Target, an integron-associated effector binding protein domain-containing protein from Bacillota (possibly one domain of it): MINAHNIRFVQIPAMTVASIQCISTSPERDSLKAVIDFMGDIKLDNKISLIRHFGYVPQFDKCGNADIDIFERLIAIPENIEISEPFVKKIFPGGLYAACTVPIGFFDRVSKLKDIICAMPNYELVDNGQFDVIEEYLNPWNFSSYCIKQFFTDTQIDILVKVRKLYYII

Starting antibody Fv: VH: QVQLQESGPGLVKPSETLSLTCSVSGGSIRGHSLTWIRQPPGKGLEWVGYIFDSGSANYNPSLKSRITISVAPSKNHFSLELTSMTAADTAVYYCARDDVDTFQPLAYWGQGTLVTVSS VL: DIVMTQSPVSLPVTPGEPASISCNSSQSLSYRRWPDPLDWYLQKPGQSPKLMIYLVSDRAFGVPDRFSGSGSGTDFTLKISRVEAEDVGVYYCMQFLQVPDTFGPGTRVDIK

A model of the two together, with the target as the first chain:
């Protein structure tokens, strides 16, 4: 249940990420498979607690977007790691985020998060460009062994929206 | 080929603890979801719970206070303990493993072992 | 809990004819643009269950192409294009969107 008591405000640093966009009939599954293969290739298994995994739907106005589904995944990596296609390096936008933890399968609550923030006197939503609503996957295991069943039944997700704190003189 | 075999007692007294072991051969348990399912005689399938080799487990809420599922990766085994057994727990118990490499949930099942709760 | 229902309860079939089994969930299994987390299992008489179809429509390894799955949201179907004697048994659907994973009550397919 999303309500004002379940919302956290967290400072997230800008970070180098490996990014993959998938355009397919099942872009969330296909991008996850690509990430699993990527994690096996880069051999970061002993640093599992440092691996952050984000996902979002890019906001672009597209001709024919009814026939093309897209999803983008972002994996935090050290700056100096070489990566290859189909992954590209990007910078995850740092800043202040409102965060709410939900189980997977309960995503229809995103509009409620934005509504609650808009009702708060001390915060406002910030335009974050293509990173409008970001998901962070809170998975404590070795990502290279990520199983689809565990994803659906055991994964908890932070829903992240960028905010700015408002200061009053009261 | 990956094969699973349940082992443990076929008869358990009321109020005692059931302990079952699933032995896996022809493949590893590492990286896969490891599941227990049960089937009361003449009835349908009931999911009991699963575990990953990390030790992260999920249990059916109807049984949660009585279940422990654990892994022994070095022995390629995983196990089920169910406390405070009653007649309602009489069932065939199956173990099963996913196949993460092909994304097939519950791809491999054991033969099942009948557990009867009787004095 | 997500409640799964199946129809028919029992399906007598003639070999060589098509068969169709329905599965319904008490709430939508759709999660964004993922395939719906809905599987089909066959339990042949005296045997353990076997995975037939996963994620609505993907055939498990070794499953003949006469088996197909379809559906989305709350309504799912398993079809057998030409039933063979070896297809006899109880078919279960299962969802794994939410804990606990839940099975349908089963559909018994028999020759006759």
């Amino acid at each position: 249940m999303i309500n004002a008591h379940n919302i956290r405000f967290v400072q997230i640093p800008a970070m180098t990420v490996a990014s993959i966009q998938c355009i397919s009939t099942s872009p969330e599954r296909d991008s996850l498979k690509a990430v699993i293969d990527f994690m096996g290739d880069i051999k970061l298994d002993n640093k599992i607690s440092l691996i952050r995994h984000f996902g979002y739907v890019p906001q672009f106005d597209k001709c024919g977007n009814a026939d093309i589904d897209i999803f983008e995944r972002l994996i935090a990596i050290p700056e100096n790691i070489e990566i290859s296609e189909p992954f590209v390096k990007k910078i995850f936008p740092g800043g202040l985020y409102a965060a709410c933890t939900v189980p997977i399968g309960f995503f229809d609550r995103v509009s409620k998060l934005k509504d609650i923030i808009c009702a708060m006197p001390n915060y406002e939503l910030v335009d974050n460009g293509q990173f409008d609503v970001i998901e962070e996957y809170l998975n404590p295991w070795n990502f290279s062994s990520y199983c689809i069943k565990q994803f659906f039944t055991d994964t908890q997700i932070d829903i992240l929206v960028k905010v700015r704190k408002l200061y009053y003189i009261i | 080929q990956v094969q699973l075999q349940e082992s443990g007692p076929g008869l358990v007294k009321p109020s005692e603890t059931l302990s079952l072991t699933c032995s896996v051969s022809g493949g590893s348990i590492r990286g896969h979801s490891l599941t227990w399912i049960r089937q009361p005689p003449g009835k349908g399938l009931e999911w009991v719970g699963y575990i990953f080799d990390s030790g992260s487990a999920n249990y059916n809420p109807s049984l949660k206070s009585r279940i422990t599922i654990s892994v022994a990766p070095s022995k390629n085994h995983f196990s089920l303990e169910l406390t405070s057994m009653t007649a309602a727990d009489t069932a065939v118990y199956y173990c099963a493993r996913d196949d993460v490499d092909t994304f097939q949930p519950l791809a491999y099942w054991g033969q099942g072992t009948l557990v009867t709760v009787s004095s | 809990d997500i409640v799964m229902t199946q129809s028919p309860v029992s399906l007598p079939v003639t070999p060589g004819e098509p068969a169709s089994i329905s599965c319904n969930s008490s709430q939508s299994l759709s999660y964004r643009r993922w395939p719906d987390p809905l599987d089909w299992y066959l339990q042949k008489p005296g045997q353990s269950p076997k995975l037939m179809i996963y994620l609505v429509s993907d055939r498990a390894f070794g499953v003949p192409d006469r088996f197909s799955g379809s559906g989305s949201g709350t309504d799912f179907t398993l079809k057998i294009s030409r039933v063979e004697a070896e297809d006899v048994g109880v078919y279960y659907c299962m969802q794994f969107l939410q804990v606990p994973d839940t099975f349908g009550p089963g559909t018994r397919v028999d020759i006759k």

The target site includes an acidic patch at Glu28, Asp69 and Glu135, a loop around Gly105, and a partly helical stretch from Ser144 to Asp154. Numbering is sequential along each chain. All structures and binding effects here are computed, not measured. Each mutant is compared with the parent sequence, meaning the best design so far.

## Mutant 1

Q: Would you expect heavy-chain Asn58→Tyr/Val100→Arg to loosen the hold on the target?

A: No, the predicted hold tightens, and this becomes the parent sequence. In CDR-H2, Tyr58 keeps asparagine's hydrogen bond to target Asp154 and lays its ring against Thr153 and Asp154. In CDR-H3, valine rested on target Tyr146 and Cys147, whereas arginine only grazes Ser144 and Tyr146. The ring is a plausible help, but neither mutation is tested alone.

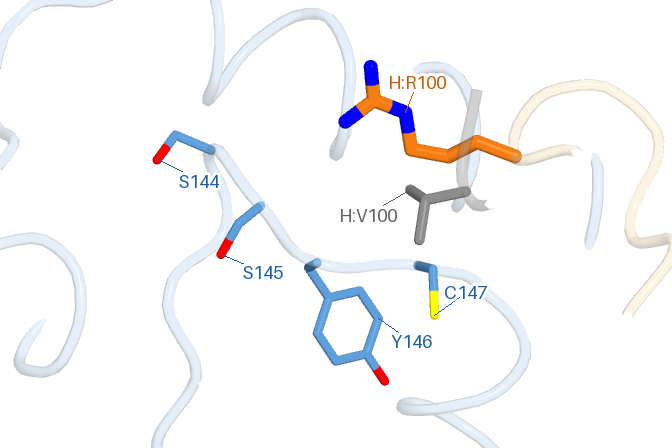
Heavy-chain Val100→Arg near target Ser144 to Cys147, with the old side chain gray, the new one orange and the target blue. In every panel, a dashed line is a polar contact in that particular model; a bond that most other predictions lack is treated as absent in the text.

## Mutant 2

Q: Good or bad for binding: heavy-chain Tyr58→Asp/light-chain Tyr31→Arg?

A: Very bad, by prediction. No reliable bound structure emerges. Tyr58 met target Thr153 and Asp154, while Tyr31, in CDR-L1, lay against Ile104, Gly105 and Phe152. Aspartate may repel Asp154, and arginine may suit that nonpolar patch poorly.

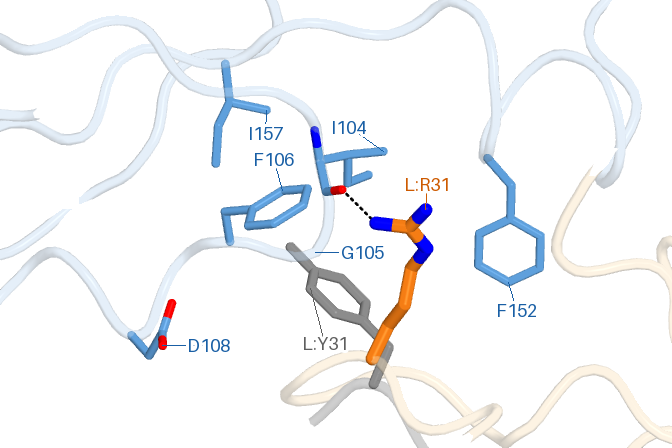
Light-chain Tyr31→Arg near target Ile104, Gly105 and Phe152.

## Mutant 3

Q: If I introduce light-chain Pro37→Phe, does binding go down?

A: No, predicted binding holds about steady, and the parent sequence stays. This CDR-L1 proline had no consistent contact, whereas phenylalanine reaches target Phe152. However, light-chain Leu97 leaves Phe152 and other contacts shift, so gains and losses may cancel.

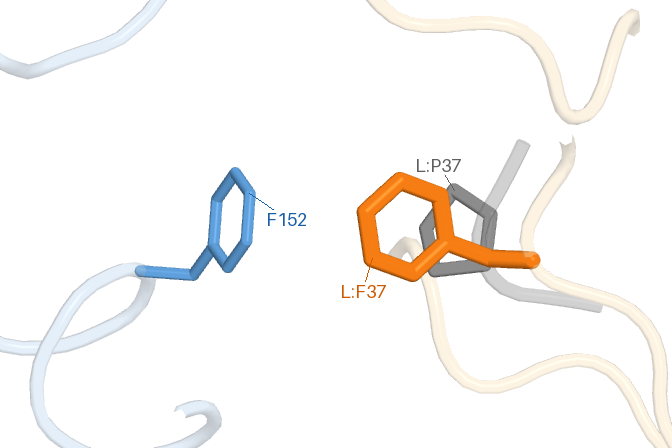
Light-chain Pro37→Phe beside target Phe152.

## Mutant 4

Q: Would you expect heavy-chain Tyr50→His/light-chain Arg33→Tyr to weaken the grip?

A: Yes, the modelled grip weakens sharply. Tyr50, in CDR-H2, touched target Lys149 and hydrogen-bonded to Thr153. Arg33, in CDR-L1, met Pro27, bonded to the Ile68 backbone and formed a salt bridge with Asp69. The mutant cannot be placed with confidence, leaving the cause unresolved.

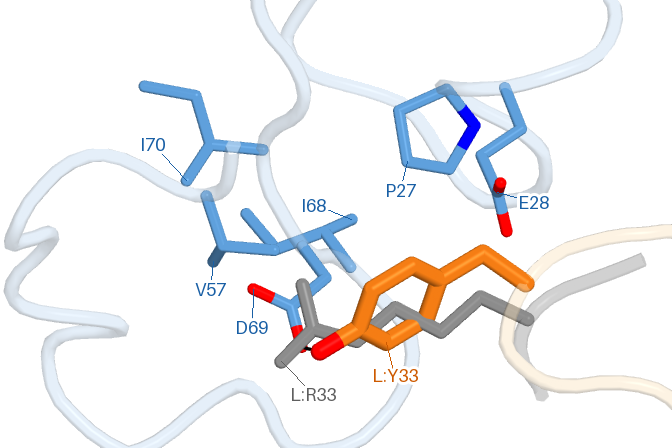
Light-chain Arg33→Tyr near target Pro27, Ile68 and Asp69.

## Mutant 5

Q: Is heavy-chain Tyr58→Trp/Arg100→Ser good or bad for binding?

A: Bad, in the prediction. Tryptophan still covers target Thr153 and Asp154 but loses the hydrogen bond to Asp154, and heavy-chain Tyr50 loses its bond to Thr153. Ser100 settles against target Tyr146, which arginine only brushed. Tyrosine's hydroxyl may matter, though the second mutation clouds that inference.

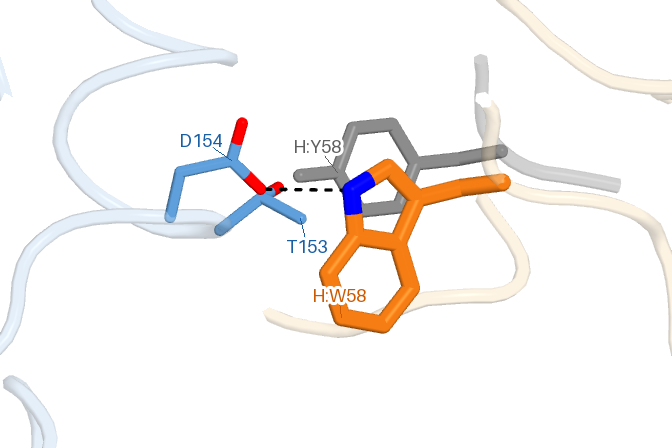
Heavy-chain Tyr58→Trp beside target Thr153 and Asp154.

## Mutant 6

Q: If I introduce light-chain Tyr31→Asn/Leu55→Gly, does binding drop?

A: Yes, predicted binding drops steeply, with no dependable pose. Asparagine probably cannot replace tyrosine's broad contact with target Ile104, Gly105 and Phe152. Leu55, in CDR-L2, only skimmed target Arg29, but glycine there could also unsettle the loop.

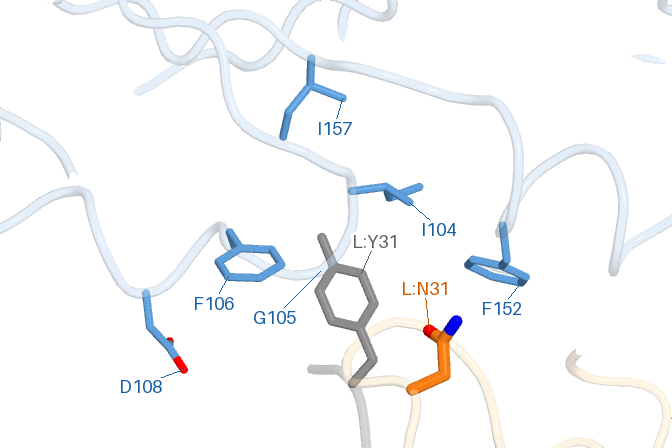
Light-chain Tyr31→Asn near target Ile104, Gly105 and Phe152.

## Mutant 7

Q: Would you expect light-chain Arg32→Asn to loosen the hold?

A: Yes, the computed hold loosens greatly, and no convincing complex forms. This CDR-L1 arginine made salt bridges with both target Glu28 and Glu135. Asparagine is shorter and neutral, so this single mutation suggests that the acidic pair needs a long, positive partner.

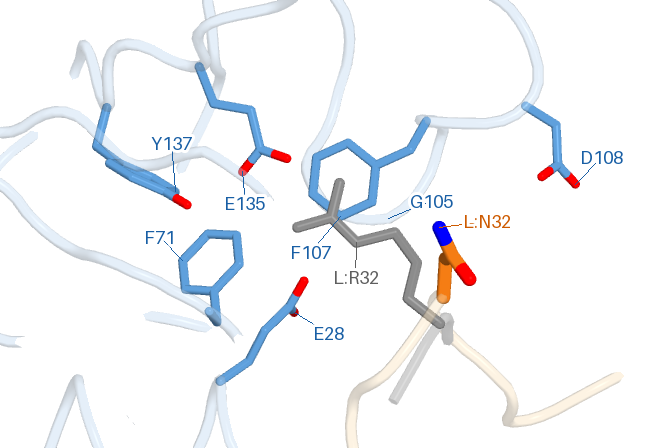
Light-chain Arg32→Asn near target Glu28 and Glu135.

## Mutant 8

Q: Good or bad for binding: heavy-chain Phe103→Gly?

A: Good, by prediction, and the mutation is carried forward. The CDR-H3 ring leaned on target Ile148, whereas glycine makes a backbone-to-backbone hydrogen bond with it. Heavy-chain Ser54 also gains contact with target Trp141, and Ser56 bonds to Asp154. Removing bulk may let the heavy chain seat more closely.

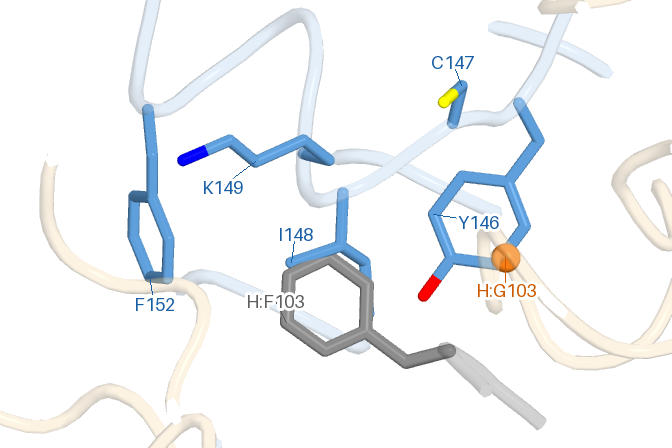
Heavy-chain Phe103→Gly beside target Ile148 and its neighbours.

## Mutant 9

Q: If I introduce light-chain Arg33→Phe, does binding go down?

A: Yes, modelled binding falls. Phenylalanine keeps contact with target Pro27 and Asp69 and spreads onto Glu28 and Val57, but gives up the Asp69 salt bridge. Heavy-chain Asp101 and Gly103 also lose backbone bonds to target Lys33 and Ile148. In this parent sequence, the wider contact apparently fails to cover those losses.

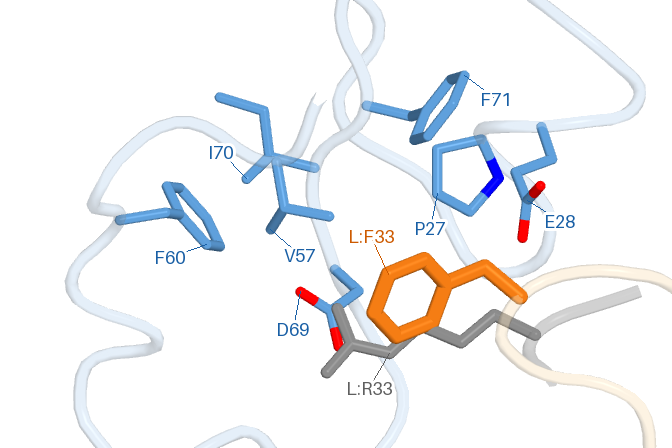
Light-chain Arg33→Phe among target Pro27, Glu28, Val57 and Asp69.

## Mutant 10

Q: Would you expect heavy-chain Pro105→Glu to weaken the grip?

A: Yes, the predicted grip weakens. Like the CDR-H3 proline, glutamate touches target Lys149, but its new hydrogen bond goes to the backbone, and no salt bridge forms. Heavy-chain Gly103 and light-chain Phe96 lose backbone bonds to target Ile148 and Lys149. Proline's rigidity may help shape this loop.

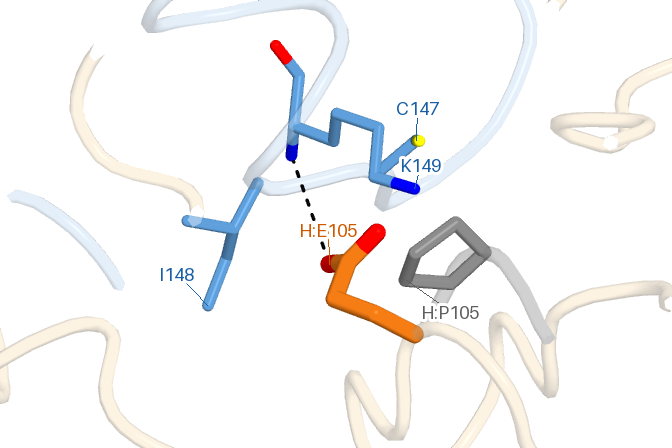
Heavy-chain Pro105→Glu near target Ile148 and Lys149.

## Mutant 11

Q: Is light-chain Arg33→Phe/Pro37→Phe good or bad for binding?

A: Good, in the prediction, so both mutations enter the parent sequence. Phe33 again trades the salt bridge for wider contact, now adding a backbone-to-backbone bond with target Glu28. Phe37 meets target Phe152, as proline did in this background, and heavy-chain Arg100 gains a backbone bond with target Tyr146. Neither mutation helped alone, so they may cooperate in shaping CDR-L1, although Pro37→Phe was tried on an earlier parent.

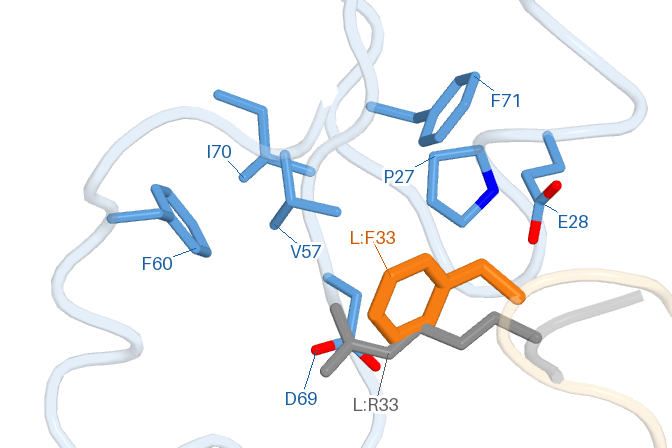
Light-chain Arg33→Phe among target Pro27, Glu28, Val57 and Asp69.

## Mutant 12

Q: If I introduce heavy-chain Phe52→Tyr/Tyr58→Ile, does binding drop?

A: Yes, computed binding drops a long way. Phe52 nestled among target Lys149, Gln150, Thr153 and Asp154, but tyrosine retains only Asp154. Ile58 makes no lasting contact, and both it and heavy-chain Ser56 lack the parent's hydrogen bonds to Asp154. The added hydroxyl may fit poorly at 52, the lost ring may matter at 58, or both.

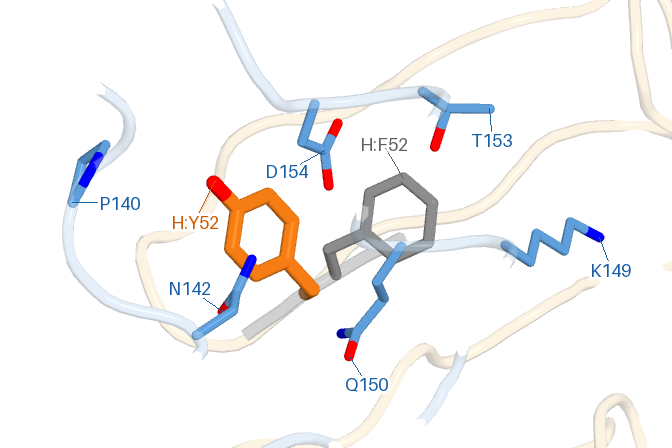
Heavy-chain Phe52→Tyr near target Lys149, Gln150, Thr153 and Asp154.

## Mutant 13

Q: Would you expect heavy-chain Asp53→Ser/light-chain Arg32→Tyr to loosen the hold?

A: Yes, the predicted hold is far looser, with no trustworthy pose. Asp53, in CDR-H2, hydrogen-bonded to target Gln150. Arg32 lay against target Phe107 and bridged Glu28 and Glu135. Neutral tyrosine cannot form those salt bridges, which fits mutant 7, though serine may contribute too.

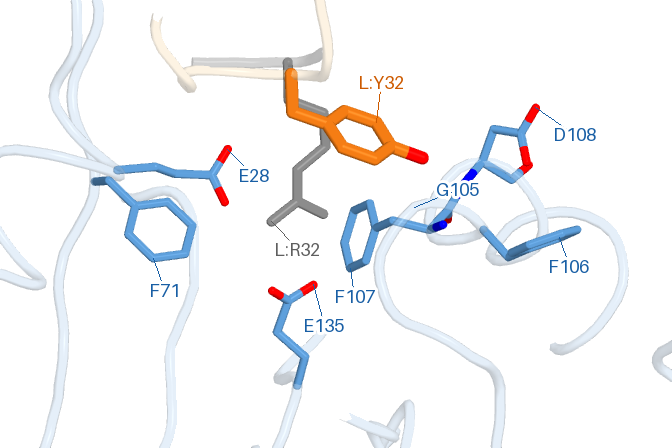
Light-chain Arg32→Tyr, laid onto the earlier design's pose, near target Glu28, Phe107 and Glu135.

## Mutant 14

Q: Good or bad for binding: heavy-chain Gly31→Lys/Tyr50→Val?

A: Good, by prediction, and this becomes the parent sequence. In CDR-H1, Lys31 keeps glycine's backbone bond to target Ser145. Val50 gives up tyrosine's contacts with target Lys149 and Thr153. Heavy-chain Pro105 regains Lys149, but Arg100 and Gly103 lose backbone bonds to target Tyr146. These contacts do not explain the gain.

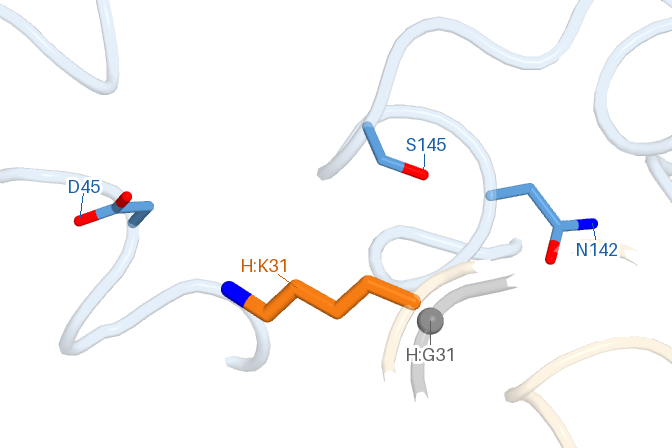
Heavy-chain Gly31→Lys near target Asp45, Asn142 and Ser145.

## Mutant 15

Q: If I introduce heavy-chain Asp53→Asn/light-chain Tyr31→Trp, does binding go down?

A: Yes, modelled binding declines. Asn53 keeps the hydrogen bond to target Gln150, and Trp31 adds Ile104 and Phe107 to tyrosine's contacts with Gly105 and Phe152. Light-chain Phe33, however, loses its backbone-to-backbone bond with target Glu28. The larger ring may nudge CDR-L1, or the lost charge at 53 may matter.

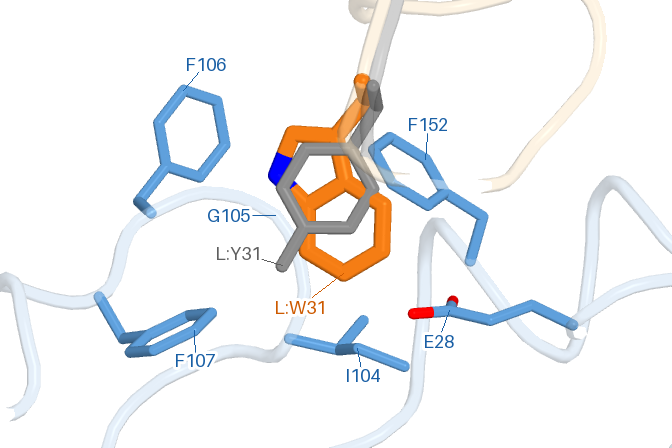
Light-chain Tyr31→Trp among target Ile104, Gly105, Phe107 and Phe152.

## What this target wants

Mutant 14 is the best design overall, predicted to bind far better than the start. It carries heavy-chain Gly31→Lys/Tyr50→Val/Asn58→Tyr/Val100→Arg/Phe103→Gly and light-chain Arg33→Phe/Pro37→Phe.

Final sequence: VH: QVQLQESGPGLVKPSETLSLTCSVSGGSIRKHSLTWIRQPPGKGLEWVGVIFDSGSAYYNPSLKSRITISVAPSKNHFSLELTSMTAADTAVYYCARDDRDTGQPLAYWGQGTLVTVSS VL: DIVMTQSPVSLPVTPGEPASISCNSSQSLSYRFWPDFLDWYLQKPGQSPKLMIYLVSDRAFGVPDRFSGSGSGTDFTLKISRVEAEDVGVYYCMQFLQVPDTFGPGTRVDIK

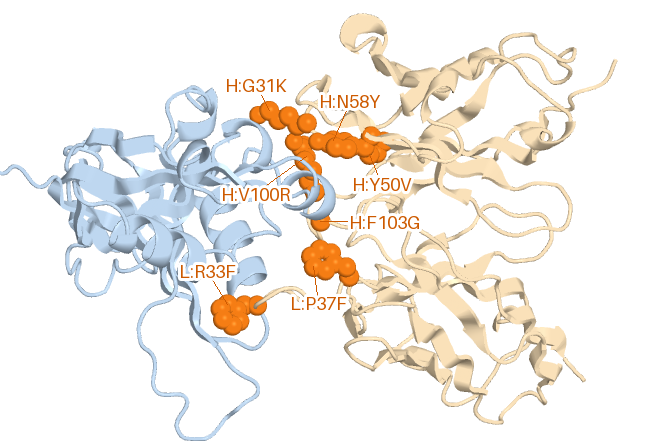
The whole final complex, with the target pale blue, the binder pale orange and side chains that differ from the start as orange spheres.

On the light chain, the predictions favor arginine at 32 for target Glu28 and Glu135, tyrosine at 31 against Gly105 and Phe152, and phenylalanines at 33 and 37 together. Three positions never mutated also carry the modelled interface: Trp34 lies against target Leu32, Ile148 and Phe151, while Asp58 and Asp101 form salt bridges with target Arg29 and Lys149.

On the heavy chain, they favor phenylalanine at 52, aspartate at 53 and tyrosine at 58, combining ring contacts with hydrogen bonds along target Lys149 to Asp154. CDR-H3 does best with glycine at 103 and proline at 105.

The predictions argue against removing the charge at light-chain 32 or introducing glutamate at heavy-chain 105. Replacing light-chain Tyr31 or heavy-chain Tyr58 also looks costly, though that evidence comes only from double mutants. Avoid adding bulk merely for contact, since a larger ring can touch more of this target in a design predicted to bind less well.